An isoleucine set between an aspartate and an asparagine offers a hydrophobic handhold on an otherwise largely polar loop of the target, a DUF6802 domain-containing protein from Nocardiaceae. The starting design, an 83-residue minibinder, lay across this loop and the neighbouring strands. All structures and binding effects described here were computed, and experiments would be needed to confirm them.

Target sequence: MISSGEFPGLDMPDIDASSSLDGLGAVELNSPTQDINGDGILDTITTTDDDGMHVWTDTDLDGYADHVTVVEDDGDYAAWEYHRNPDGSGEWRKTDEGRLGEK

Starting binder: QKINYYEFYHMKGKGLGPILIPLVAMVLQLSPKDQKEADRILRKILENPDEAKKYAEELADIVIEKLPDELQVKFLKKVFGKN

The predicted pose of the binder on its target:
């Protein structure tokens, strides 16, 4: 038996803090495992690997991530928000970036 | 007394803003008892953003001590753990 809940993040894009998310499009958040806003509904997938940590959150619960934060083991970080247009299209916009540990 | 951690998405440019979201994600994997301790610190960060670095260090200490290594960002140990 294979359950998507046992392997969170396998469907998530492989990005890092230096990535451009231009053209990535909407990212489906399958089987979220964490409730980051405390309302009892799971909304977040977090992955941690040799490169660092990725936190994908669906804050409006439409099934698609609208925030992603990446923090790498060397301290590089970036954060993006997905902005939908009224016509259903959207784009990821970088909202923060830098290097932790030096600030 | 649950914290709405979405508020940390609004702490951009505070030096530790982006690290707070990964820290929160790690906090959510702690036991309920350890989560309550972490929540007190997170609330202090929200109430005292100018001291966020101090409280983030306290929070990282809990995560480094209590969370299994495979769930932690190695960066936390390099910057906050000193070991």
């Amino acid at each position: 038996m294979i359950s998507s809940g046992e392997f969170p993040g396998l469907d998530m894009p492989d990005i890092d803090a230096s990535s451009s998310l231009d053209g990535l499009g909407a990212v489906e958040l399958n089987s979220p495992t964490q409730d980051i806003n405390g309302d009892g509904i799971l909304d977040t997938i977090t992955t941690t690997d040799d490169d660092g940590m990725h936190v994908w959150t669906d804050t409006d619960l439409d099934g698609y991530a609208d925030h992603v934060t990446v923090v790498e083991d060397d301290g590089d970080y970036a954060a993006w928000e997905y902005h939908r247009n009224p016509d259903g299209s959207g784009e990821w916009r970088k909202t923060d970036e830098g290097r932790l540990g030096e600030k | 007394q649950k914290i709405n951690y979405y508020e940390f998405y609004h702490m951009k440019g505070k030096g530790l803003g982006p690290i707070l979201i990964p820290l929160v994600a790690m906090v959510l994997q702690l036991s309920p008892k350890d989560q309550k301790e972490a929540d007190r610190i997170l609330r202090k960060i929200l109430e005292n953003p100018d001291e966020a670095k101090k409280y983030a260090e306290e929070l990282a200490d809990i995560v480094i001590e209590k969370l299994p290594d495979e769930l932690q960002v190695k960066f936390l140990k390099k910057v906050f753990g000193k070991n």

That isoleucine, target I36, was surrounded by Y5 and Y6 from binder helix 1 and by V24 and L28 from helix 2. Helix 2 also crossed the target's strands at M53, V55, T69 and V71, while helix 5 lay near target D73.

The first step was Y6Q, in helix 1. The tyrosine had rested against target I36, N37, D43, T57 and T59, with a hydrogen bond to D43. Predicted affinity was essentially unchanged, and the starting design remained the reference. Glutamine kept I36, N37 and T59 but lost D43 and T57, which suggested that neither the ring nor its hydrogen bond was indispensable in this design.

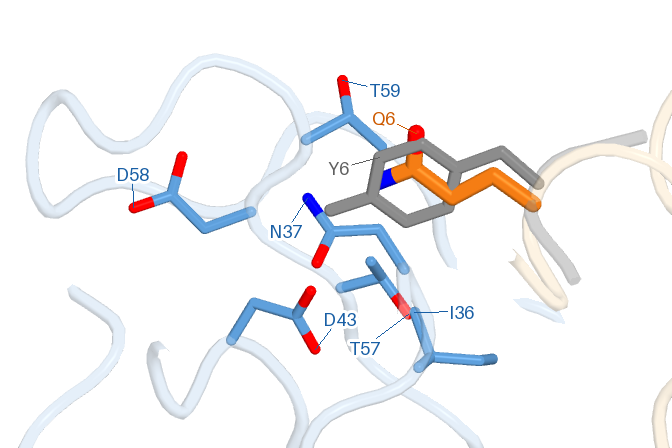
Binder Y6Q near target I36, N37, D43, T57 and T59, with the old side chain gray, the new one orange and target residues blue. Each close-up shows one of several predicted models, with close polar atoms joined by dashes; the discussion ignores those that don't recur across predictions.

L28K put a charge in helix 2, where leucine had touched target Q34 and I36. The variant scored level with the reference and was set aside. Lysine retained only I36, and contacts elsewhere dropped out, including the backbone hydrogen bond from binder Y5 to I36. The hydrocarbon stem of lysine may have stood in for leucine, though the contacts did not explain why the other losses were tolerated.

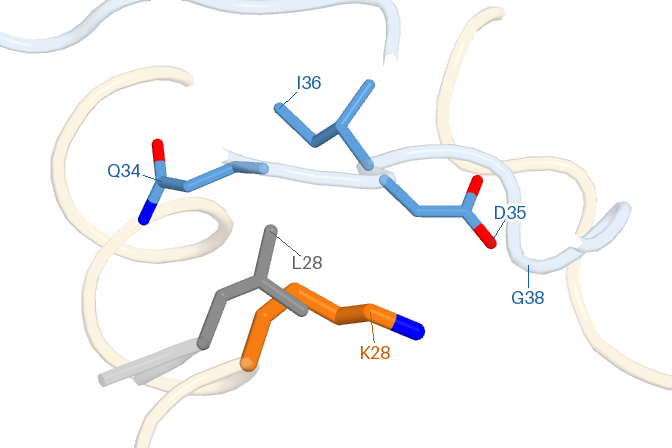
Binder L28K beside target Q34, D35, I36 and G38.

With Y6N, a short amide replaced the tyrosine that spanned the target's I36 loop, D43, T57 and T59. The predicted effect was neutral, so the tyrosine stayed. Asparagine reached just N37 and T59, giving up even I36. As with glutamine, a polar group seemed an adequate substitute among these mostly polar neighbours.

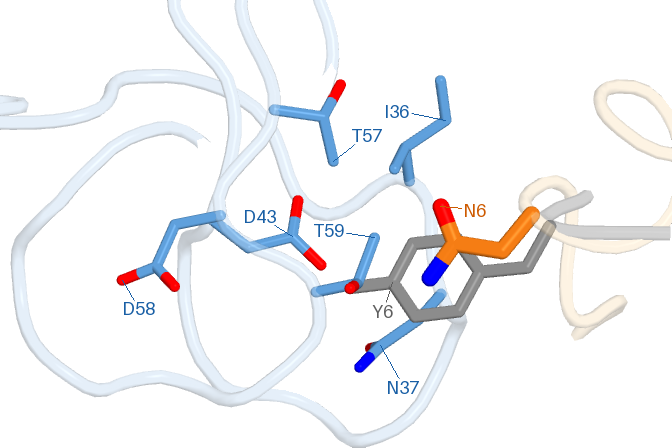
Binder Y6N among target I36, N37, D43, T57 and T59.

F75L removed an aromatic ring from helix 5 that had lain against target V71, D73, G75 and L100. This change was predicted to strengthen binding and became part of the reference. Leucine contacted target M53 and D73, and its neighbours changed partners: binder L71 met target T48 and D49, and binder Q72 hydrogen-bonded to T48, while binder V73 left M53 and K74 left D73. The smaller side chain probably let the helix settle differently, so the benefit may have come from the whole segment.

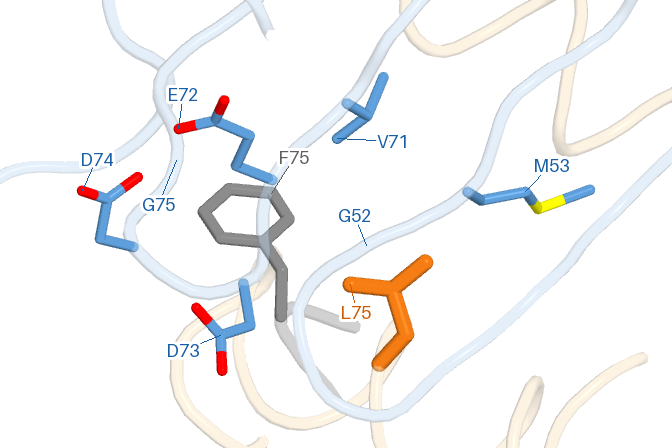
Binder F75L with target M53, V71, E72, D73 and G75.

A25T enlarged a helix 2 alanine that touched target V55 and made a backbone hydrogen bond to Q34. Predicted affinity increased, and the threonine was carried forward. It made the same contacts as alanine, while binder G15 gained a backbone hydrogen bond to target Y77 and binder V24 lost I36. Threonine may have filled the partly polar space beside V55 more snugly, but the contacts alone did not settle the cause.

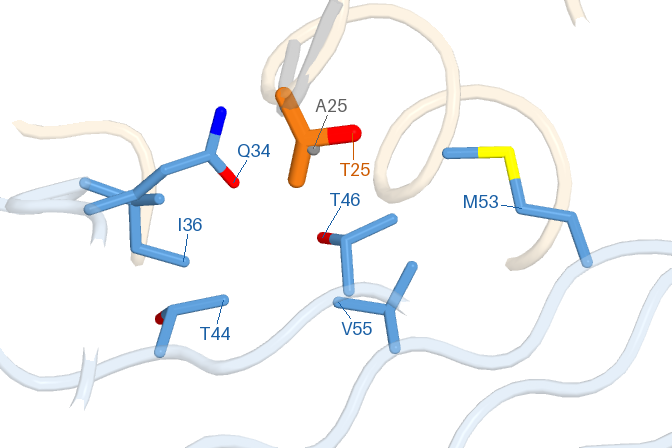
Binder A25T near target Q34, I36, T44, T46 and V55.

The next step, P22V, exchanged a proline within helix 2 that sat over target M53, V55 and T69. The variant ranked far better and became the reference, now carrying F75L, A25T and P22V. Valine lay against M53 and V71, while binder Y6 picked up target T57 and binder L28 picked up Q34. Its branched hydrocarbon suited this hydrophobic patch, and it supplied the backbone amide hydrogen that proline lacks. Better packing and a more regular helix could both have contributed.

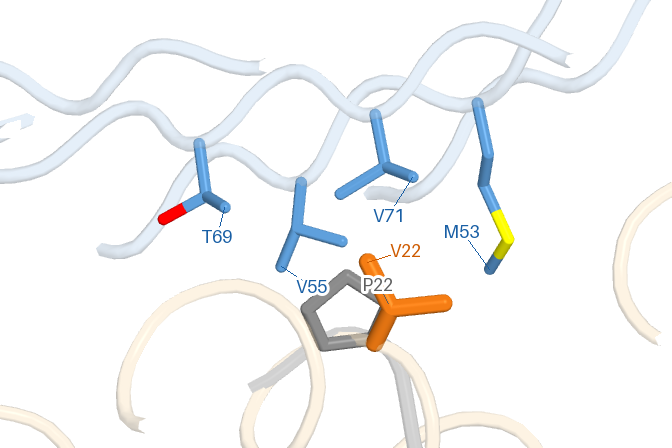
Binder P22V over target M53, V55, T69 and V71.

In helix 5, V79F placed a large ring where valine had leaned on target L100. The predicted effect was strongly negative, and the change was dropped. Phenylalanine kept L100, reached V71 and made a backbone hydrogen bond with target G101, but the salt bridge between binder K78 and target D73 disappeared. Accommodating the rigid ring may have displaced the helix at a cost greater than the added contacts repaid.

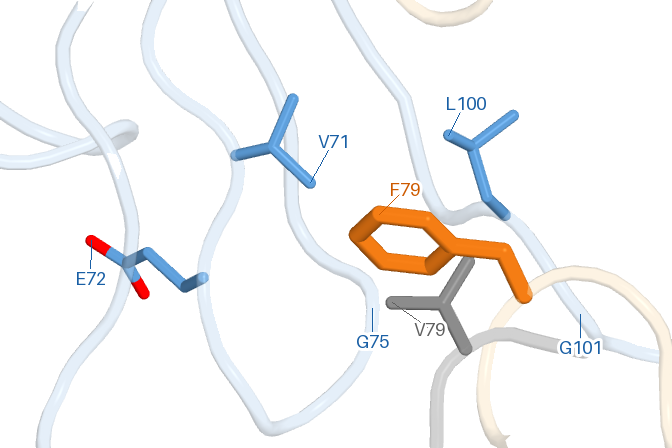
Binder V79F beside target V71, L100 and G101.

Y6A cut the tyrosine back to a methyl group, removing the side chain that hydrogen-bonded to target D43 and touched I36, N37, T57 and T59. This design scored below the reference and was not kept. Alanine contacted N37 and formed a backbone hydrogen bond with I36, and binder Y9 gained contact with I36 and T57. Since the amides had been tolerated without D43, alanine probably offered too little bulk or polarity, although those steps had used an earlier reference.

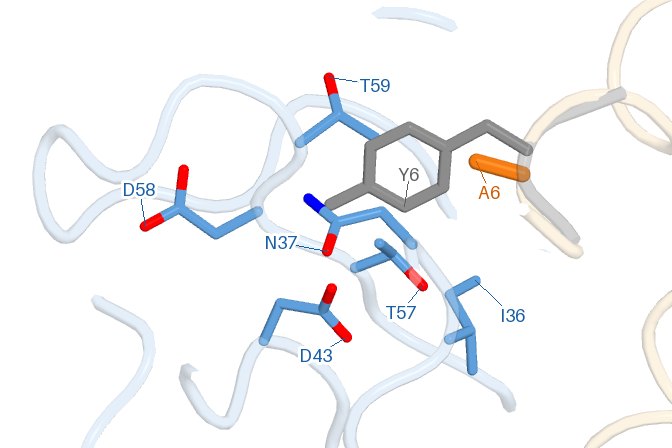
Binder Y6A with target I36, N37, D43, T57 and T59.

G13I added a branched side chain to the loop between helices 1 and 2, where glycine had only grazed target D96. Predicted affinity decreased sharply, so glycine was retained. Isoleucine found no lasting partner on the target, and the backbone hydrogen bond from binder G15 to D96 was lost. Glycine can adopt backbone angles that isoleucine cannot, making a distorted loop a likely explanation.

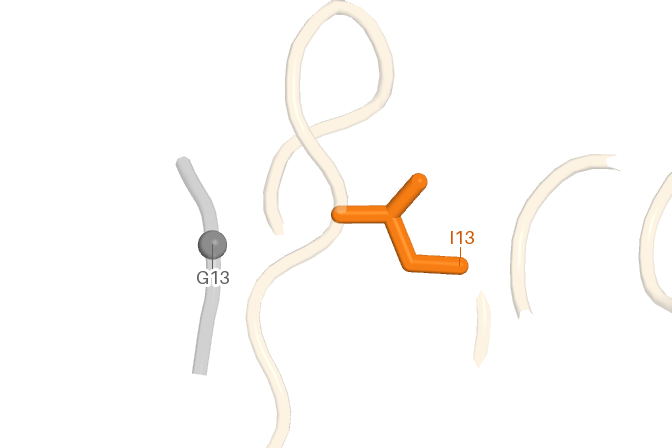
Binder G13I, with the old binder laid onto the new pose and no target residue close enough to be drawn.

L71K altered a helix 5 leucine that, in this reference, made only glancing contact with target T48, D49 and D50. The ranking hardly moved, and the reference stood. Lysine lay against T48 and formed a salt bridge with D50. At the rim of an interface, such a charge pair may only just repay the cost of shedding water and ordering a flexible side chain.

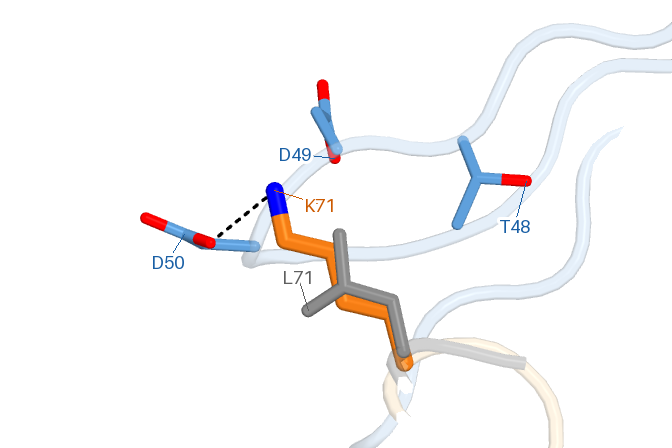
Binder L71K facing target T48, D49 and D50.

V79L lengthened the side chain next to target L100 by one carbon. Binding was predicted to stay about the same, and valine was kept. Leucine touched both V71 and L100, as phenylalanine had, but left the salt bridge from binder K78 intact. The position appeared to have room for a somewhat larger, flexible aliphatic group without rewarding it.

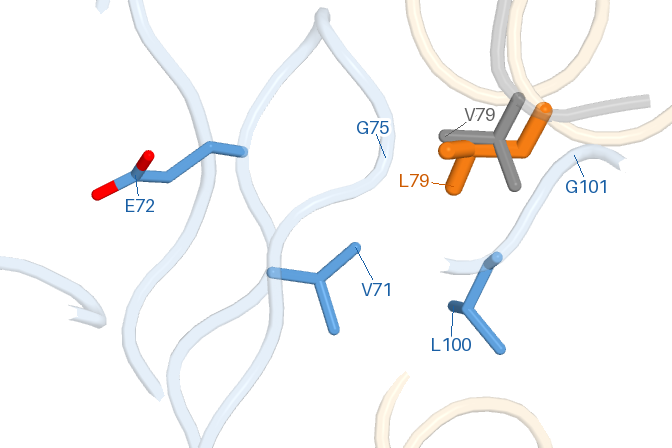
Binder V79L near target V71, L100 and G101.

T25G stripped away the side chain that met target V55, at a position whose backbone hydrogen-bonded to Q34. The change was predicted to weaken binding and was discarded. Glycine preserved the hydrogen bond but lost V55, and new contacts from binder I21 to target T69 and binder V24 to I36 did not compensate. Threonine's advantage over both alanine and glycine suggested that filling this space mattered, and glycine may also have loosened the helix.

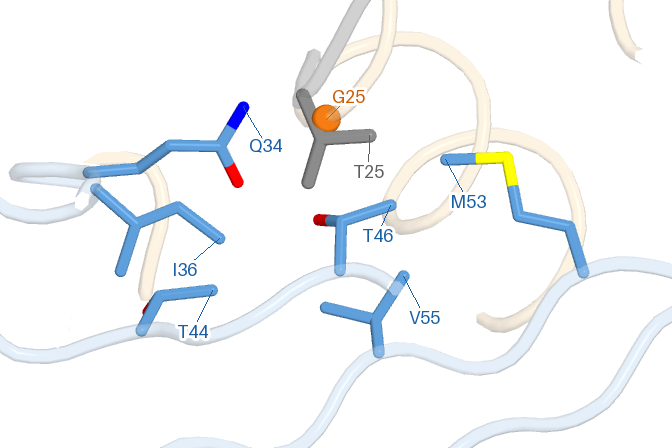
Binder T25G among target Q34, I36, T44, T46 and V55.

Y6I substituted a branched aliphatic residue for the tyrosine lying along target I36, N37, D43, T57 and T59. It ranked far worse, leaving the reference as it was. Isoleucine touched I36, N37 and T59, the same partners as the tolerated glutamine, so these contacts did not account for the difference. A nonpolar group branched close to the backbone may have fitted this polar site poorly, or the newer reference may have depended more on tyrosine.

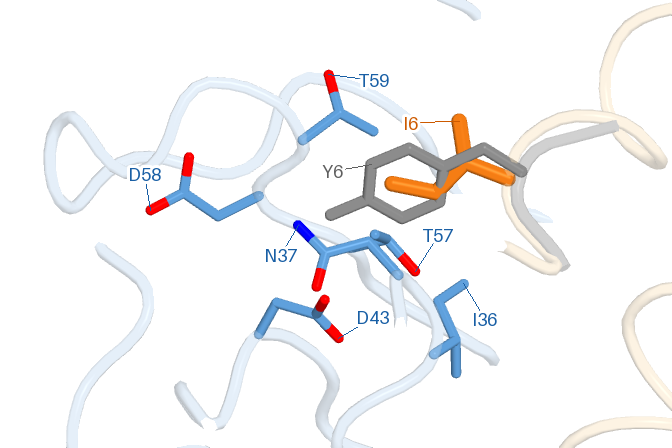
Binder Y6I beside target I36, N37, D43, T57 and T59.

G15L changed the loop glycine whose backbone hydrogen-bonded to target Y77 and D96. The variant scored far below the reference and was not adopted. Leucine held the bond to Y77 but lost that to D96, even as binder Y9 and I19 gained contacts elsewhere. As at position 13, a bulky side chain probably disturbed the loop shape that presented the backbone to the target.

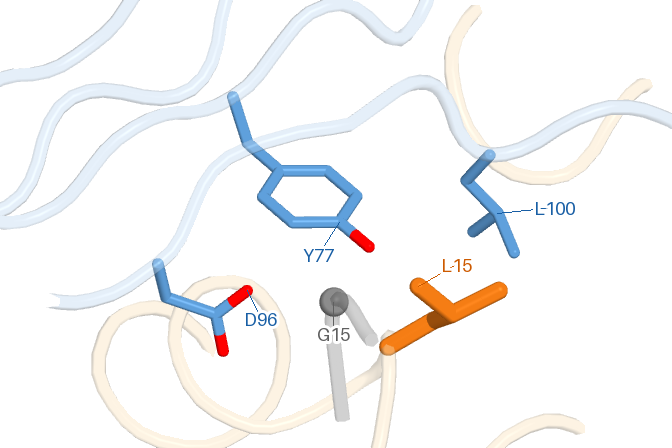
Binder G15L with target Y77, D96 and L100.

L71M put an unbranched side chain in place of the leucine that skimmed target T48, D49 and D50. No clear shift in predicted affinity followed, and leucine remained. Methionine made firmer contact with T48 and D49. Together with the lysine result, this suggested that closer contact along this acidic edge added little.

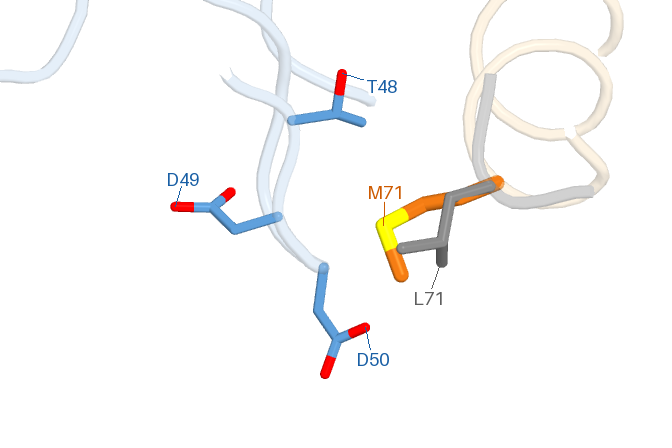
Binder L71M next to target T48, D49 and D50.

Y5V shortened the helix 1 tyrosine that covered target I36 and shared a backbone hydrogen bond with it. Its predicted effect was negative, and it was not carried forward. Valine touched I36 and N37 without that hydrogen bond. Binder N4 also lost N37, Y6 lost its packing against D43, and G15 lost its bond to D96. A residue branched near the backbone may have shifted helix 1 and the loop after it.

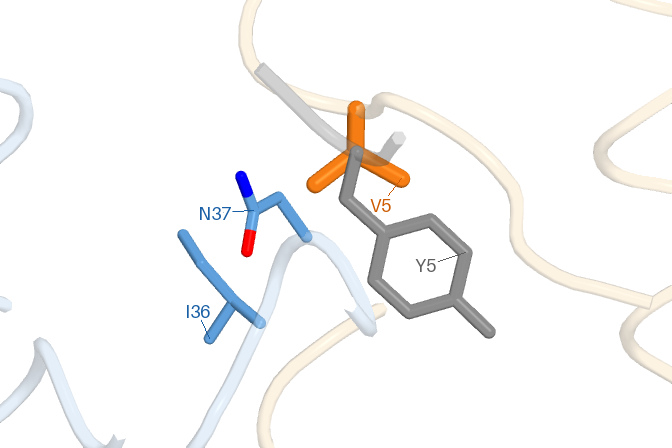
Binder Y5V beside target I36 and N37.

Y5L replaced the same tyrosine, with its ring contact and backbone bond to target I36, by leucine. Binding was predicted to weaken greatly, and tyrosine again stayed. Leucine kept the backbone bond but no longer lay against I36, and binder G15 once more lost its bond to target D96. Each aliphatic replacement preserved only part of the tyrosine's hold, and leucine's larger penalty hinted that covering I36 mattered more than the hydrogen bond.

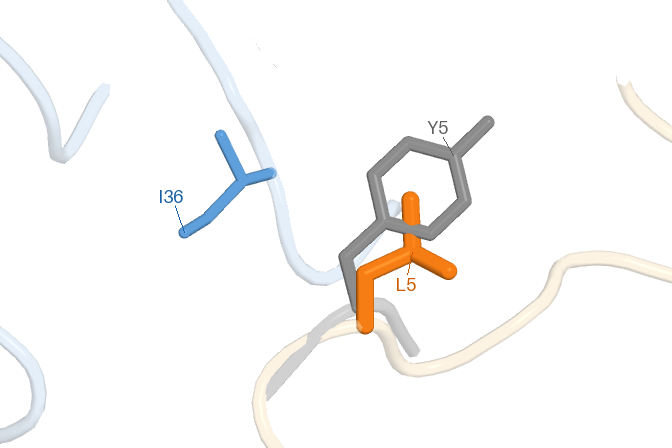
Binder Y5L next to target I36.

The best design overall combined P22V, A25T and F75L. It ranked far better than the start, and its interface was predicted with confidence.

Final binder: QKINYYEFYHMKGKGLGPILIVLVTMVLQLSPKDQKEADRILRKILENPDEAKKYAEELADIVIEKLPDELQVKLLKKVFGKN

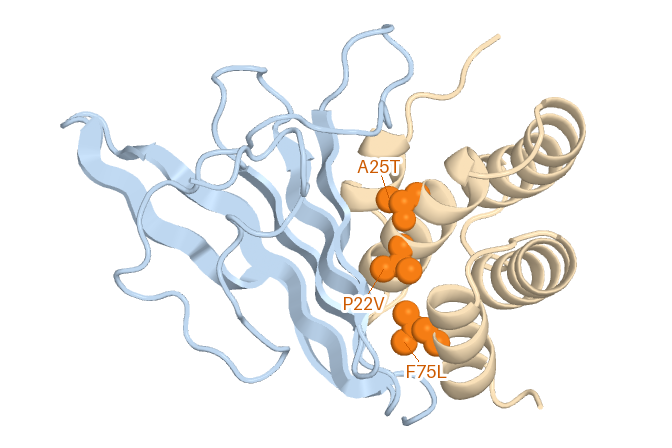
The whole final complex, with the target pale blue, the binder pale orange and the side chains that differ from the start as orange spheres.

The predictions favored a binder that covered the target's M53, V55 and V71 patch with moderately sized side chains: valine rather than proline at binder position 22, threonine rather than anything smaller at 25, and leucine rather than phenylalanine at 75. At the target's I36 loop, they favored tyrosine at binder positions 5 and 6. Polar amides were tolerated at 6 in the starting design, whereas every aliphatic residue tried at either position lowered predicted affinity.

Near target Y77 and D96, the predictions favored keeping binder G13 and G15 and avoiding bulky hydrophobic replacements. Binder position 79 suited valine or leucine, both compatible with the salt bridge from K78 to target D73, but not phenylalanine. Binder positions 28 and 71 accepted the substitutions tried without benefit. Extra contacts alone were a poor guide, and the predictions favored side chains that appeared to fit the available space while preserving the backbone hydrogen bonds to target I36 and D96.